# Recognizing a strand-and-loop surface on THEM4

A binder that covers a mixed protein surface must bury its hydrocarbon without leaving its charges and backbone groups short of partners. This site on acyl-coenzyme A thioesterase THEM4, from Actinomycetes, poses that problem: its strands and neighboring loops interleave acidic, basic and nonpolar side chains.

Target sequence: MKTSFVLPDDLVPAQRSPKAPAAGGPVRAHNPMCFGCGKDAPAGLHLTAVAGEGVDITARMQVEPRFEGGPGVIHGGILSSAFDEAMGLAQWMVGAIAVTAHLEIDFAKPIPIGSELRIEAECIGEVRRKLYTRAVAYLGDDTEPVGAAHALFIKIKPLEHYRDSFAASGAADFYADKVARRERSGGA

Starting nanobody (VHH): QVQLVESGGGLVQAGGSLRLSCAASGRTFTIYAIGWFRQAPGKEREIVGAITWTGLNTYYADSVRGRVTISRDYAQNTVYLQMNSLKPEDTAVYYCAAILEIPYSLRLRPSELDYWGQGTQVTVSS

Backbone model:
Amino acid sequence: MKTSFVLPDDLVPAQRSPKAPAAGGPVRAHNPMCFGCGKDAPAGLHLTAVAGEGVDITARMQVEPRFEGGPGVIHGGILSSAFDEAMGLAQWMVGAIAVTAHLEIDFAKPIPIGSELRIEAECIGEVRRKLYTRAVAYLGDDTEPVGAAHALFIKIKPLEHYRDSFAASGAADFYADKVARRERSGGA
Amino acid sequence: QVQLVESGGGLVQAGGSLRLSCAASGRTFTIYAIGWFRQAPGKEREIVGAITWTGLNTYYADSVRGRVTISRDYAQNTVYLQMNSLKPEDTAVYYCAAILEIPYSLRLRPSELDYWGQGTQVTVSS
């Protein structure tokens, strides 16, 4: 599946962080109210993820009837949110906290309501604050892709970036803990 | 830019086994998947199988299913093609190739590949 954005020539390979979740272990949510992965978001996707061996994760969600777009198939916007979330969760593997700047999706095949959606996402490389990622979606354990995505994320400092919006969210303590954990590991 | 070098070809008796290696170098982190292809004399180049760079997904052509295994050595940026129960009809030049962009299927067509190795000859005698 072709993409319109080109990887920079000075891209450095993504490398697994010492702080990354253990291979085979869970990758925790961005924040509890996240539409994509938050367990406290009542109408959310409730996407869960497992860390891979490198800088990759495997995410899964159920395609519930409330996610219908065309008759009997997932809404393209829901697939788009699932891709954004899966690639965003992969940033834990490189120890990054970053926000989506650009997302490109190829919709290859219809995804029936009632399916299990599996998204394999990985970090490709970094340069300065930029983090480049890609993902592929499948139905259950099938090996034929139903979609693909590429994304650019921009690394941020969440306490500064979200300063004015933390009061409206339950996420402030979660991001503070995430940052503190990274700094304790680097300072040890 | 990615460079690929195959090795491990040679002469083997029917029923035997052989392991081919594909060593990748250069910007290997840009590889999405590695495919193994073969071309017998007078035949078109055909896929043998493929593996994603993560190692999580594989594809095997029906003609070799059950007799080959593709695996990856993460530390050495190397992909292996283990072939067992070899037959004279497996005689061919074997190529590894890399695709950088996500394909619609791991059943890769030769036209989709971005980089090719030089090939290694496998000859299966009766």
């Amino acid at each position: 599946m072709k993409t319109s954005f080109v990887l920079p020539d000075d891209l450095v390979p993504a490398q697994r962080s010492p702080k990354a979740p253990a291979a085979g272990g869970p990758v925790r949510a961005h924040n509890p109210m996240c539409f994509g992965c938050g367990k406290d978001a009542p109408a959310g996707l409730h996407l869960t993820a497992v860390a891979g061996e490198g800088v990759d994760i495997t995410a899964r969600m159920q395609v519930e009837p409330r996610f219908e777009g065309g008759p009997g198939v997932i809404h393209g916007g829901i697939l788009s949110s699932a891709f954004d979330e899966a690639m965003g969760l992969a940033q834990w593997m490189v120890g990054a906290i970053a926000v989506t700047a650009h997302l490109e999706i190829d919709f290859a095949k219809p995804i029936p309501i009632g399916s299990e959606l599996r998204i394999e996402a990985e970090c490709i490389g970094e340069v300065r604050r930029k983090l480049y990622t890609r993902a592929v979606a499948y139905l259950g354990d099938d090996t034929e892709p139903v979609g693909a995505a590429h994304a650019l994320f921009i690394k941020i400092k969440p306490l500064e970036h979200y300063r004015d919006s933390f009061a409206a969210s339950g996420a402030a303590d979660f991001y503070a803990d995430k940052v503190a954990r990274r700094e304790r590991s680097g300072g040890a | 830019q990615v460079q690929l070098v195959e090795s491990g070809g040679g002469l083997v008796q029917a029923g035997g086994s052989l392991r081919l290696s594909c060593a990748a170098s250069g910007r290997t982190f840009t590889i999405y998947a590695i495919g193994w292809f073969r071309q017998a004399p007078g035949k078109e180049r055909e896929i043998v199988g493929a593996i994603t760079w993560t190692g999580l997904n594989t594809y095997y052509a029906d003609s070799v299913r059950g007799r080959v295994t593709i695996s990856r050595d993460y530390a050495q940026n190397t992909v292996y093609l283990q072939m067992n129960s070899l037959k004279p009809e497996d005689t061919a030049v074997y190529y590894c190739a890399a695709i950088l962009e996500i394909p619609y299927s791991l059943r890769l067509r030769p036209s989709e590949l971005d980089y090719w190795g030089q090939g290694t000859q496998v000859t299966v005698s009766s």

No experiment underlies these structures or outcomes; all are computed predictions. Numbering is sequential along each chain, not by an antibody scheme. Each step alters the baseline, the best design so far, in its binding loops, CDR1 to CDR3.

## CDR1 and the strand face under CDR3

Step 1 makes F29L+L56Y+I102T+S105N. In the starting nanobody, Phe29 rests against target Leu11, Pro13 and Ile124, Leu56 against Glu120, and Ser105 hydrogen-bonds to Glu144. Binder Ile102 covers target Arg134, Val136 and Ala148 and pairs its backbone with that of Met1. The calculation strongly disfavors the combination and yields no reliable pose. Lost nonpolar contact is plausible, but no single change can be blamed.

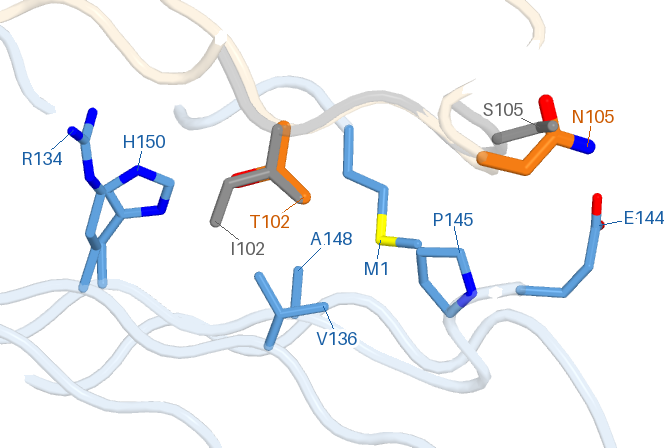
I102T+S105N overlaid on the baseline pose near target Arg134, Val136 and Glu144, with old side chains gray, new ones orange and target residues blue. Here and below, any dashes link polar atoms that lie close in one sampled model; the description keeps to bonds found in a majority of the models.

Step 2 isolates F29L, replacing the ring that meets target Leu11, Pro13 and Ile124. The variant is a much poorer predicted binder. Its placement is uncertain, but leucine may lack the breadth to span the target's loop and strand.

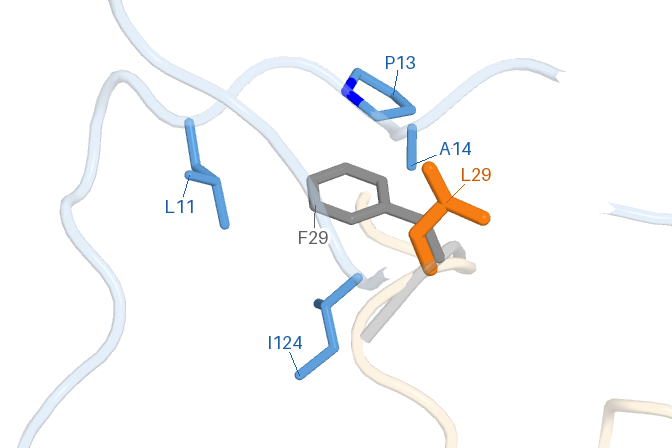
F29L overlaid on the baseline pose beside target Leu11, Pro13 and Ile124.

Step 3, F29I+N57K+S105M+R107Q, replaces the same ring, the binder's hydrogen-bond partners for target Glu120 and Glu144, and an arginine with no lasting contact. It is heavily disfavored by the calculation. No dependable contacts emerge, although the result fits a need for the ring.

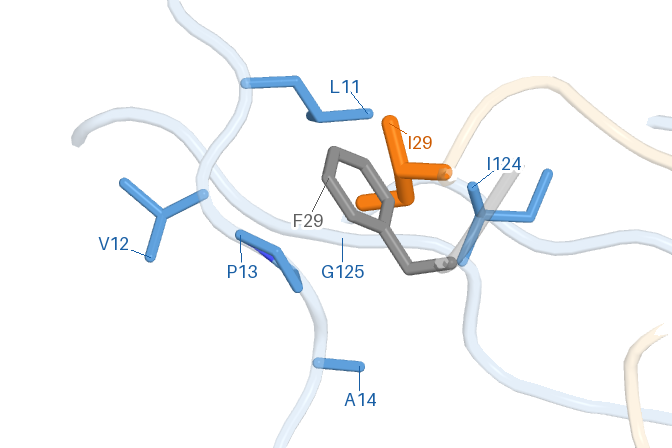
F29I with target Leu11, Val12, Pro13 and Ile124.

Step 4, I102V, shortens the side chain lying over target Arg134, Val136 and Ala148. This gives a poorer predicted binder, with no settled pose. The missing carbon may help fill the space above the strands.

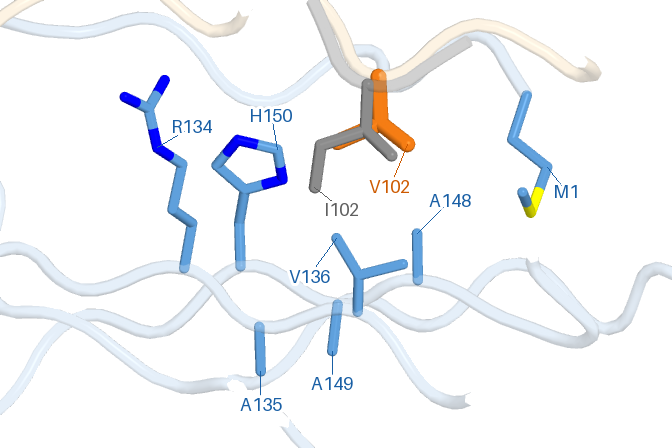
I102V with target Arg134, Val136, Ala148 and His150.

Step 5 makes R27W+F29Y+L56V+I102T. Binder Arg27 hydrogen-bonds to the backbone of target Pro8 and Asp9, and the other residues pack as in step 1. The calculation disfavors the set, leaving its contacts unresolved. The penalty is smaller than for F29L alone, perhaps because tyrosine keeps a ring, though the accompanying changes blur the comparison.

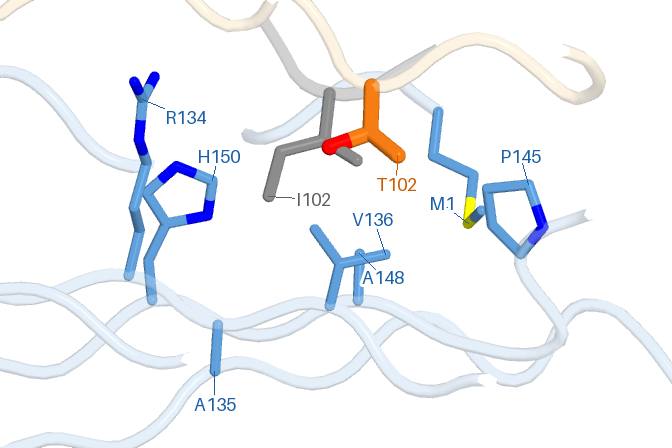
I102T with target Met1, Arg134, Val136 and Ala148.

## CDR2 and the polar contacts around the site

Step 6 is I31L+Y32R+T54S+P103V. The backbone of binder Ile31 hydrogen-bonds to target Arg134, while Tyr32 lies against Arg134 and Val136 and bonds to Tyr138. Binder Thr54 touches target Asp56, and Pro103 grazes Met1 and Pro145. The result is a far poorer predicted binder that cannot be placed reliably. Repulsion between the new arginine and target Arg134 is one possible cause.

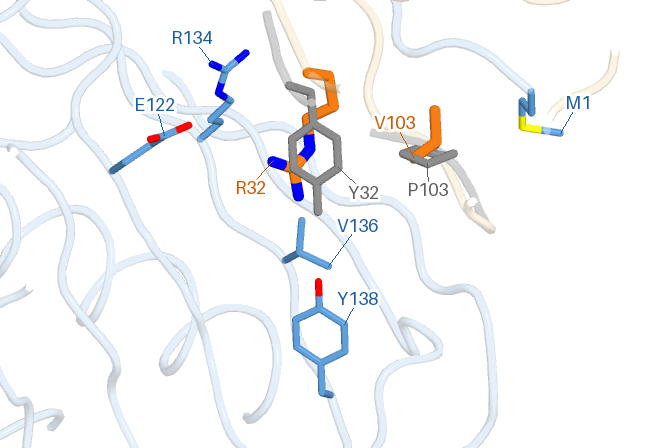
Y32R+P103V with target Met1, Arg134, Val136 and Tyr138.

Step 7, N57P, replaces the asparagine that hydrogen-bonds to target Glu120. The calculation disfavors it sharply. No trustworthy structure results, but proline cannot donate a hydrogen bond and may also distort CDR2.

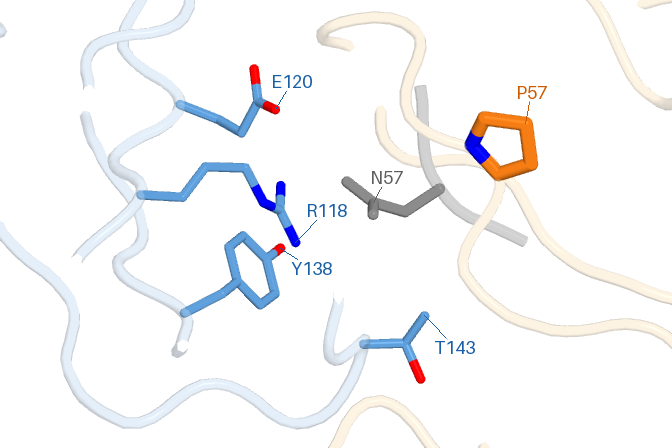
N57P with target Arg118, Glu120 and Tyr138.

Step 8 combines T30G+T58S+E101D+I102V. Binder Thr30 bonds through its backbone to target Arg134, Thr58 has no regular partner, Glu101 touches target Lys2, and Ile102 covers the strands. Predicted binding is much poorer, and the pose is undetermined. The loss exceeds that from I102V alone, so the other changes probably contribute, perhaps through glycine loosening CDR1.

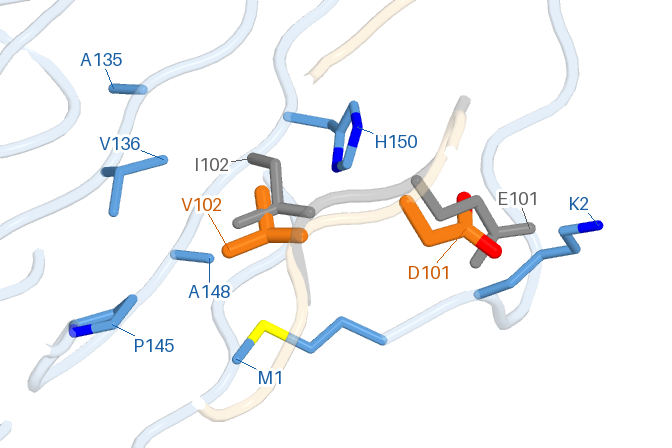
E101D+I102V with target Lys2, Val136 and Ala148.

Step 9, T54I, enlarges the residue that touches target Asp56. It is disfavored by the calculation. The new contacts are unclear, but a purely hydrocarbon side chain probably suits a carboxylate less well than threonine does.

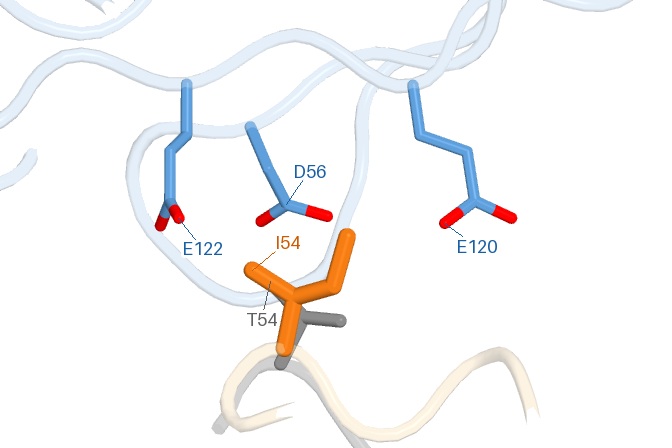
T54I with target Asp56, Glu120 and Glu122.

## CDR3 and the target's N-terminal segment

Step 10 makes Y104N, where the tyrosine contacts target Met1 and Ala108 and hydrogen-bonds to Asp106. A much poorer predicted binder results, without a credible pose. Asparagine may be too small and polar to replace the ring's packing surface.

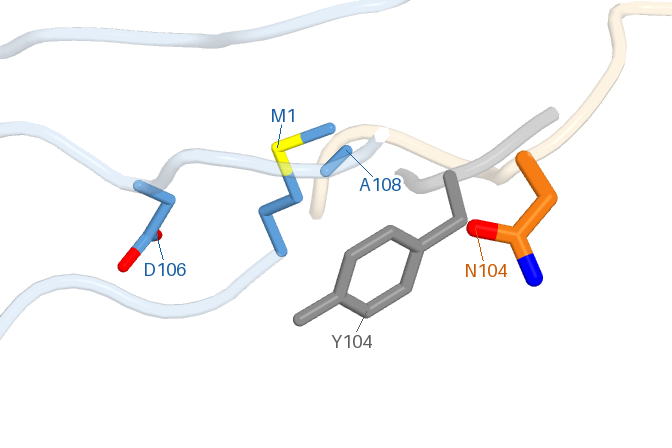
Y104N with target Met1, Asp106 and Ala108.

Step 11, P103E, replaces a proline that only brushes target Met1 and Pro145. The calculation disfavors it and gives no firm placement. Such light contacts do not explain the loss; proline may instead help shape CDR3.

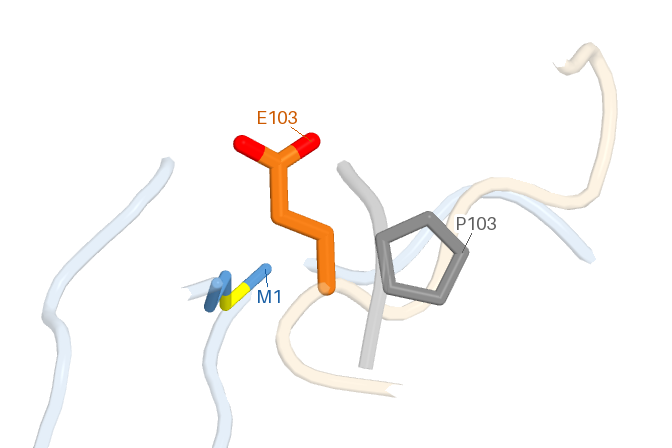
P103E overlaid on the baseline pose near target Met1.

Step 12 makes R27N+L56K+E101Y+I102V. The outgoing residues meet, respectively, the target's Pro8 and Asp9 backbone, Glu120, Lys2, and Met1 together with the strand face. The set is favored by the calculation and becomes the baseline.

Binder Lys56 now forms a salt bridge with target Asp56. Tyr101 nestles against target Phe5, Leu7 and His150 and hydrogen-bonds to the Leu7 backbone. Binder Val102 keeps the strand contacts and adds target His150, which replaces Met1 as its backbone's partner, while Asn27 only skims Asp9.

Elsewhere, binder Phe29 trades target Ile124 for Val12, Thr30 reaches target Leu7, and Asp114 forms a salt bridge with target Lys2. Binder Tyr32 loses its contacts with Val136 and Tyr138. Aromatic burial and complementary charge plausibly outweigh the losses, but no change can be credited separately, and I102V alone is disfavored in step 4.

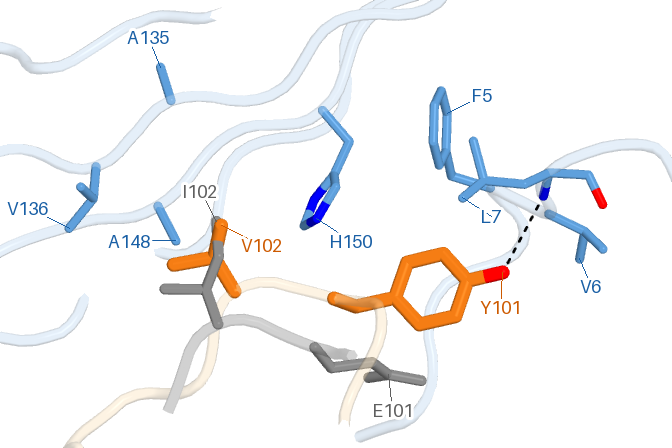
E101Y+I102V with target Phe5, Leu7, Val136 and His150.

Step 13 makes K56L+L100T+Y101K+V102L. Binder Lys56 pairs with target Asp56, the Leu100 backbone bonds to Arg134, Tyr101 meets Phe5, Leu7 and His150, and Val102 covers the strands. The variant is a far poorer predicted binder, and its position is ill defined. Removing both the salt bridge and the ring could account for this, although their effects are not separated.

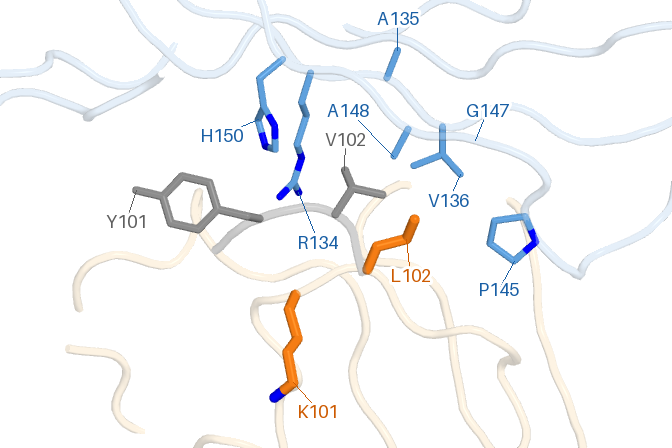
Y101K+V102L with target Arg134, Val136, Ala148 and His150.

## The surface from target Arg134 to Ala108

Step 14, T30F, alters a residue that touches target Leu7 and bonds through its backbone to Arg134. The calculation strongly disfavors it. Without a secure pose the cause is conjectural, but a phenyl ring may crowd CDR1 away from the arginine.

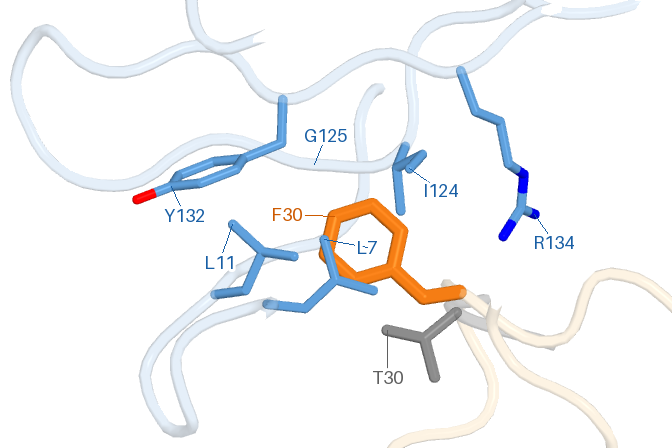
T30F overlaid on the baseline pose near target Leu7, Leu11 and Arg134.

Step 15, Y32L, replaces the ring lying against target Arg134. Predicted binding is much poorer, with no clear arrangement of the complex. A flat aromatic face probably complements arginine better than a branched aliphatic group does.

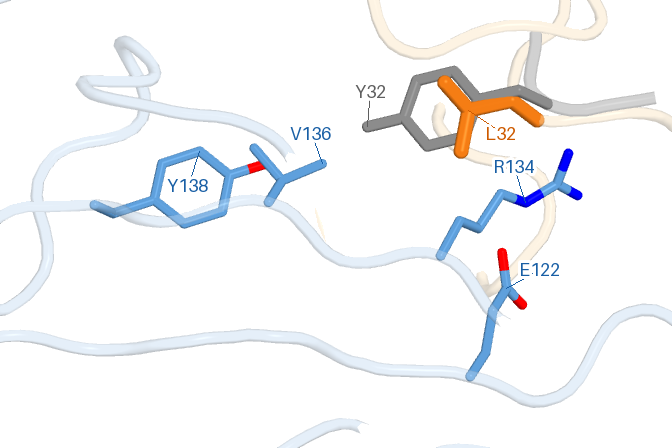
Y32L with target Glu122, Arg134, Val136 and Tyr138.

Step 16 makes Y104L. In this baseline the tyrosine rests on target Asp106 and Ala108, without its original hydrogen bond. The variant is a far better predicted binder and becomes the baseline.

Leu104 keeps both contacts and adds target Gly147. Binder Asn27 gains a hydrogen bond to the Asp9 backbone and Phe29 regains Ile124, while Asp114 loses its salt bridge with target Lys2. A compact nonpolar side chain may let the whole nanobody seat more closely. Asparagine is similar in size but disfavored on the earlier baseline, which suggests that nonpolar character matters too.

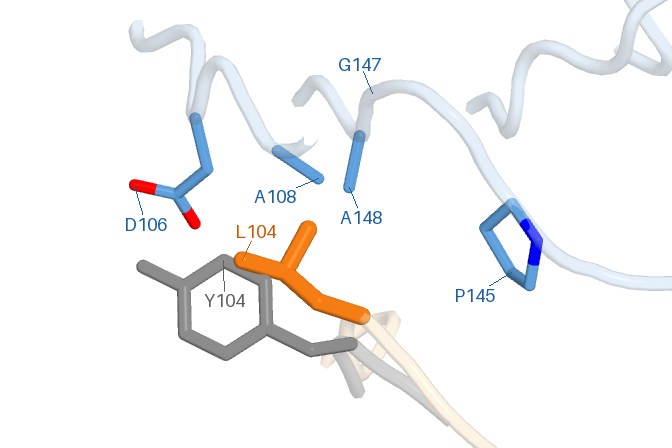
Y104L with target Asp106, Ala108 and Gly147.

Step 17 applies T30F to this baseline, where threonine still touches target Leu7 and bonds through its backbone to Arg134. It is again strongly disfavored by the calculation, with no reliable pose. The same result in both backgrounds supports the inference that space here is limited.

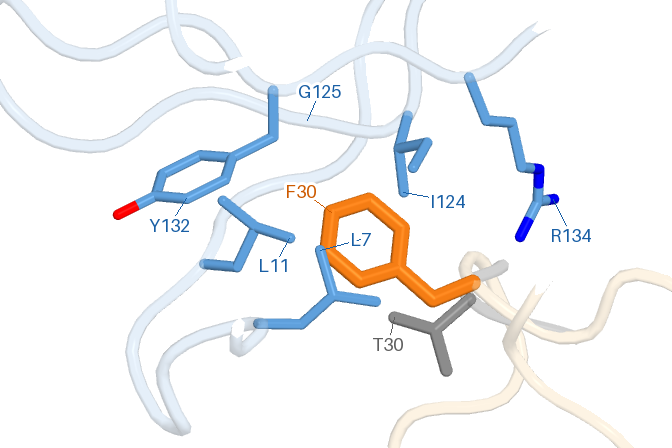
T30F overlaid on the baseline pose near target Leu7, Ile124 and Arg134.

## The interface as a whole

The best design is that of step 16, carrying R27N+L56K+E101Y+I102V+Y104L. It is a far better predicted binder than the start, although confidence in its modelled interface is only moderate.

Final sequence: QVQLVESGGGLVQAGGSLRLSCAASGNTFTIYAIGWFRQAPGKEREIVGAITWTGKNTYYADSVRGRVTISRDYAQNTVYLQMNSLKPEDTAVYYCAAILYVPLSLRLRPSELDYWGQGTQVTVSS

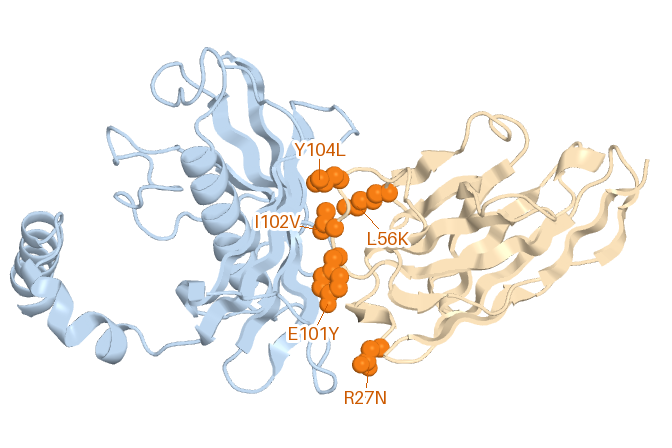
The final complex, with the target pale blue, the binder pale orange and side chains that differ from the start as orange spheres.

The predictions favor a binder organized around target Arg134, with backbone hydrogen bonds from binder positions 30, 31 and 100 and an aromatic ring at 32. They also favor rings at 29 and 101 against the target's nonpolar N-terminal segment, and compact aliphatic side chains at 102 and 104. Lysine at 56 complements target Asp56. Single changes support Phe29, Tyr32 and Leu104, whereas Asn27, Lys56, Tyr101 and Val102 are supported only as a group.

The changes to avoid, by the same calculations, are leucine in place of the ring at binder position 29 or 32, a bulky ring at 30, and a short polar side chain at 104. In the starting design, isoleucine at 54, proline at 57 and glutamate at 103 also weaken predicted binding.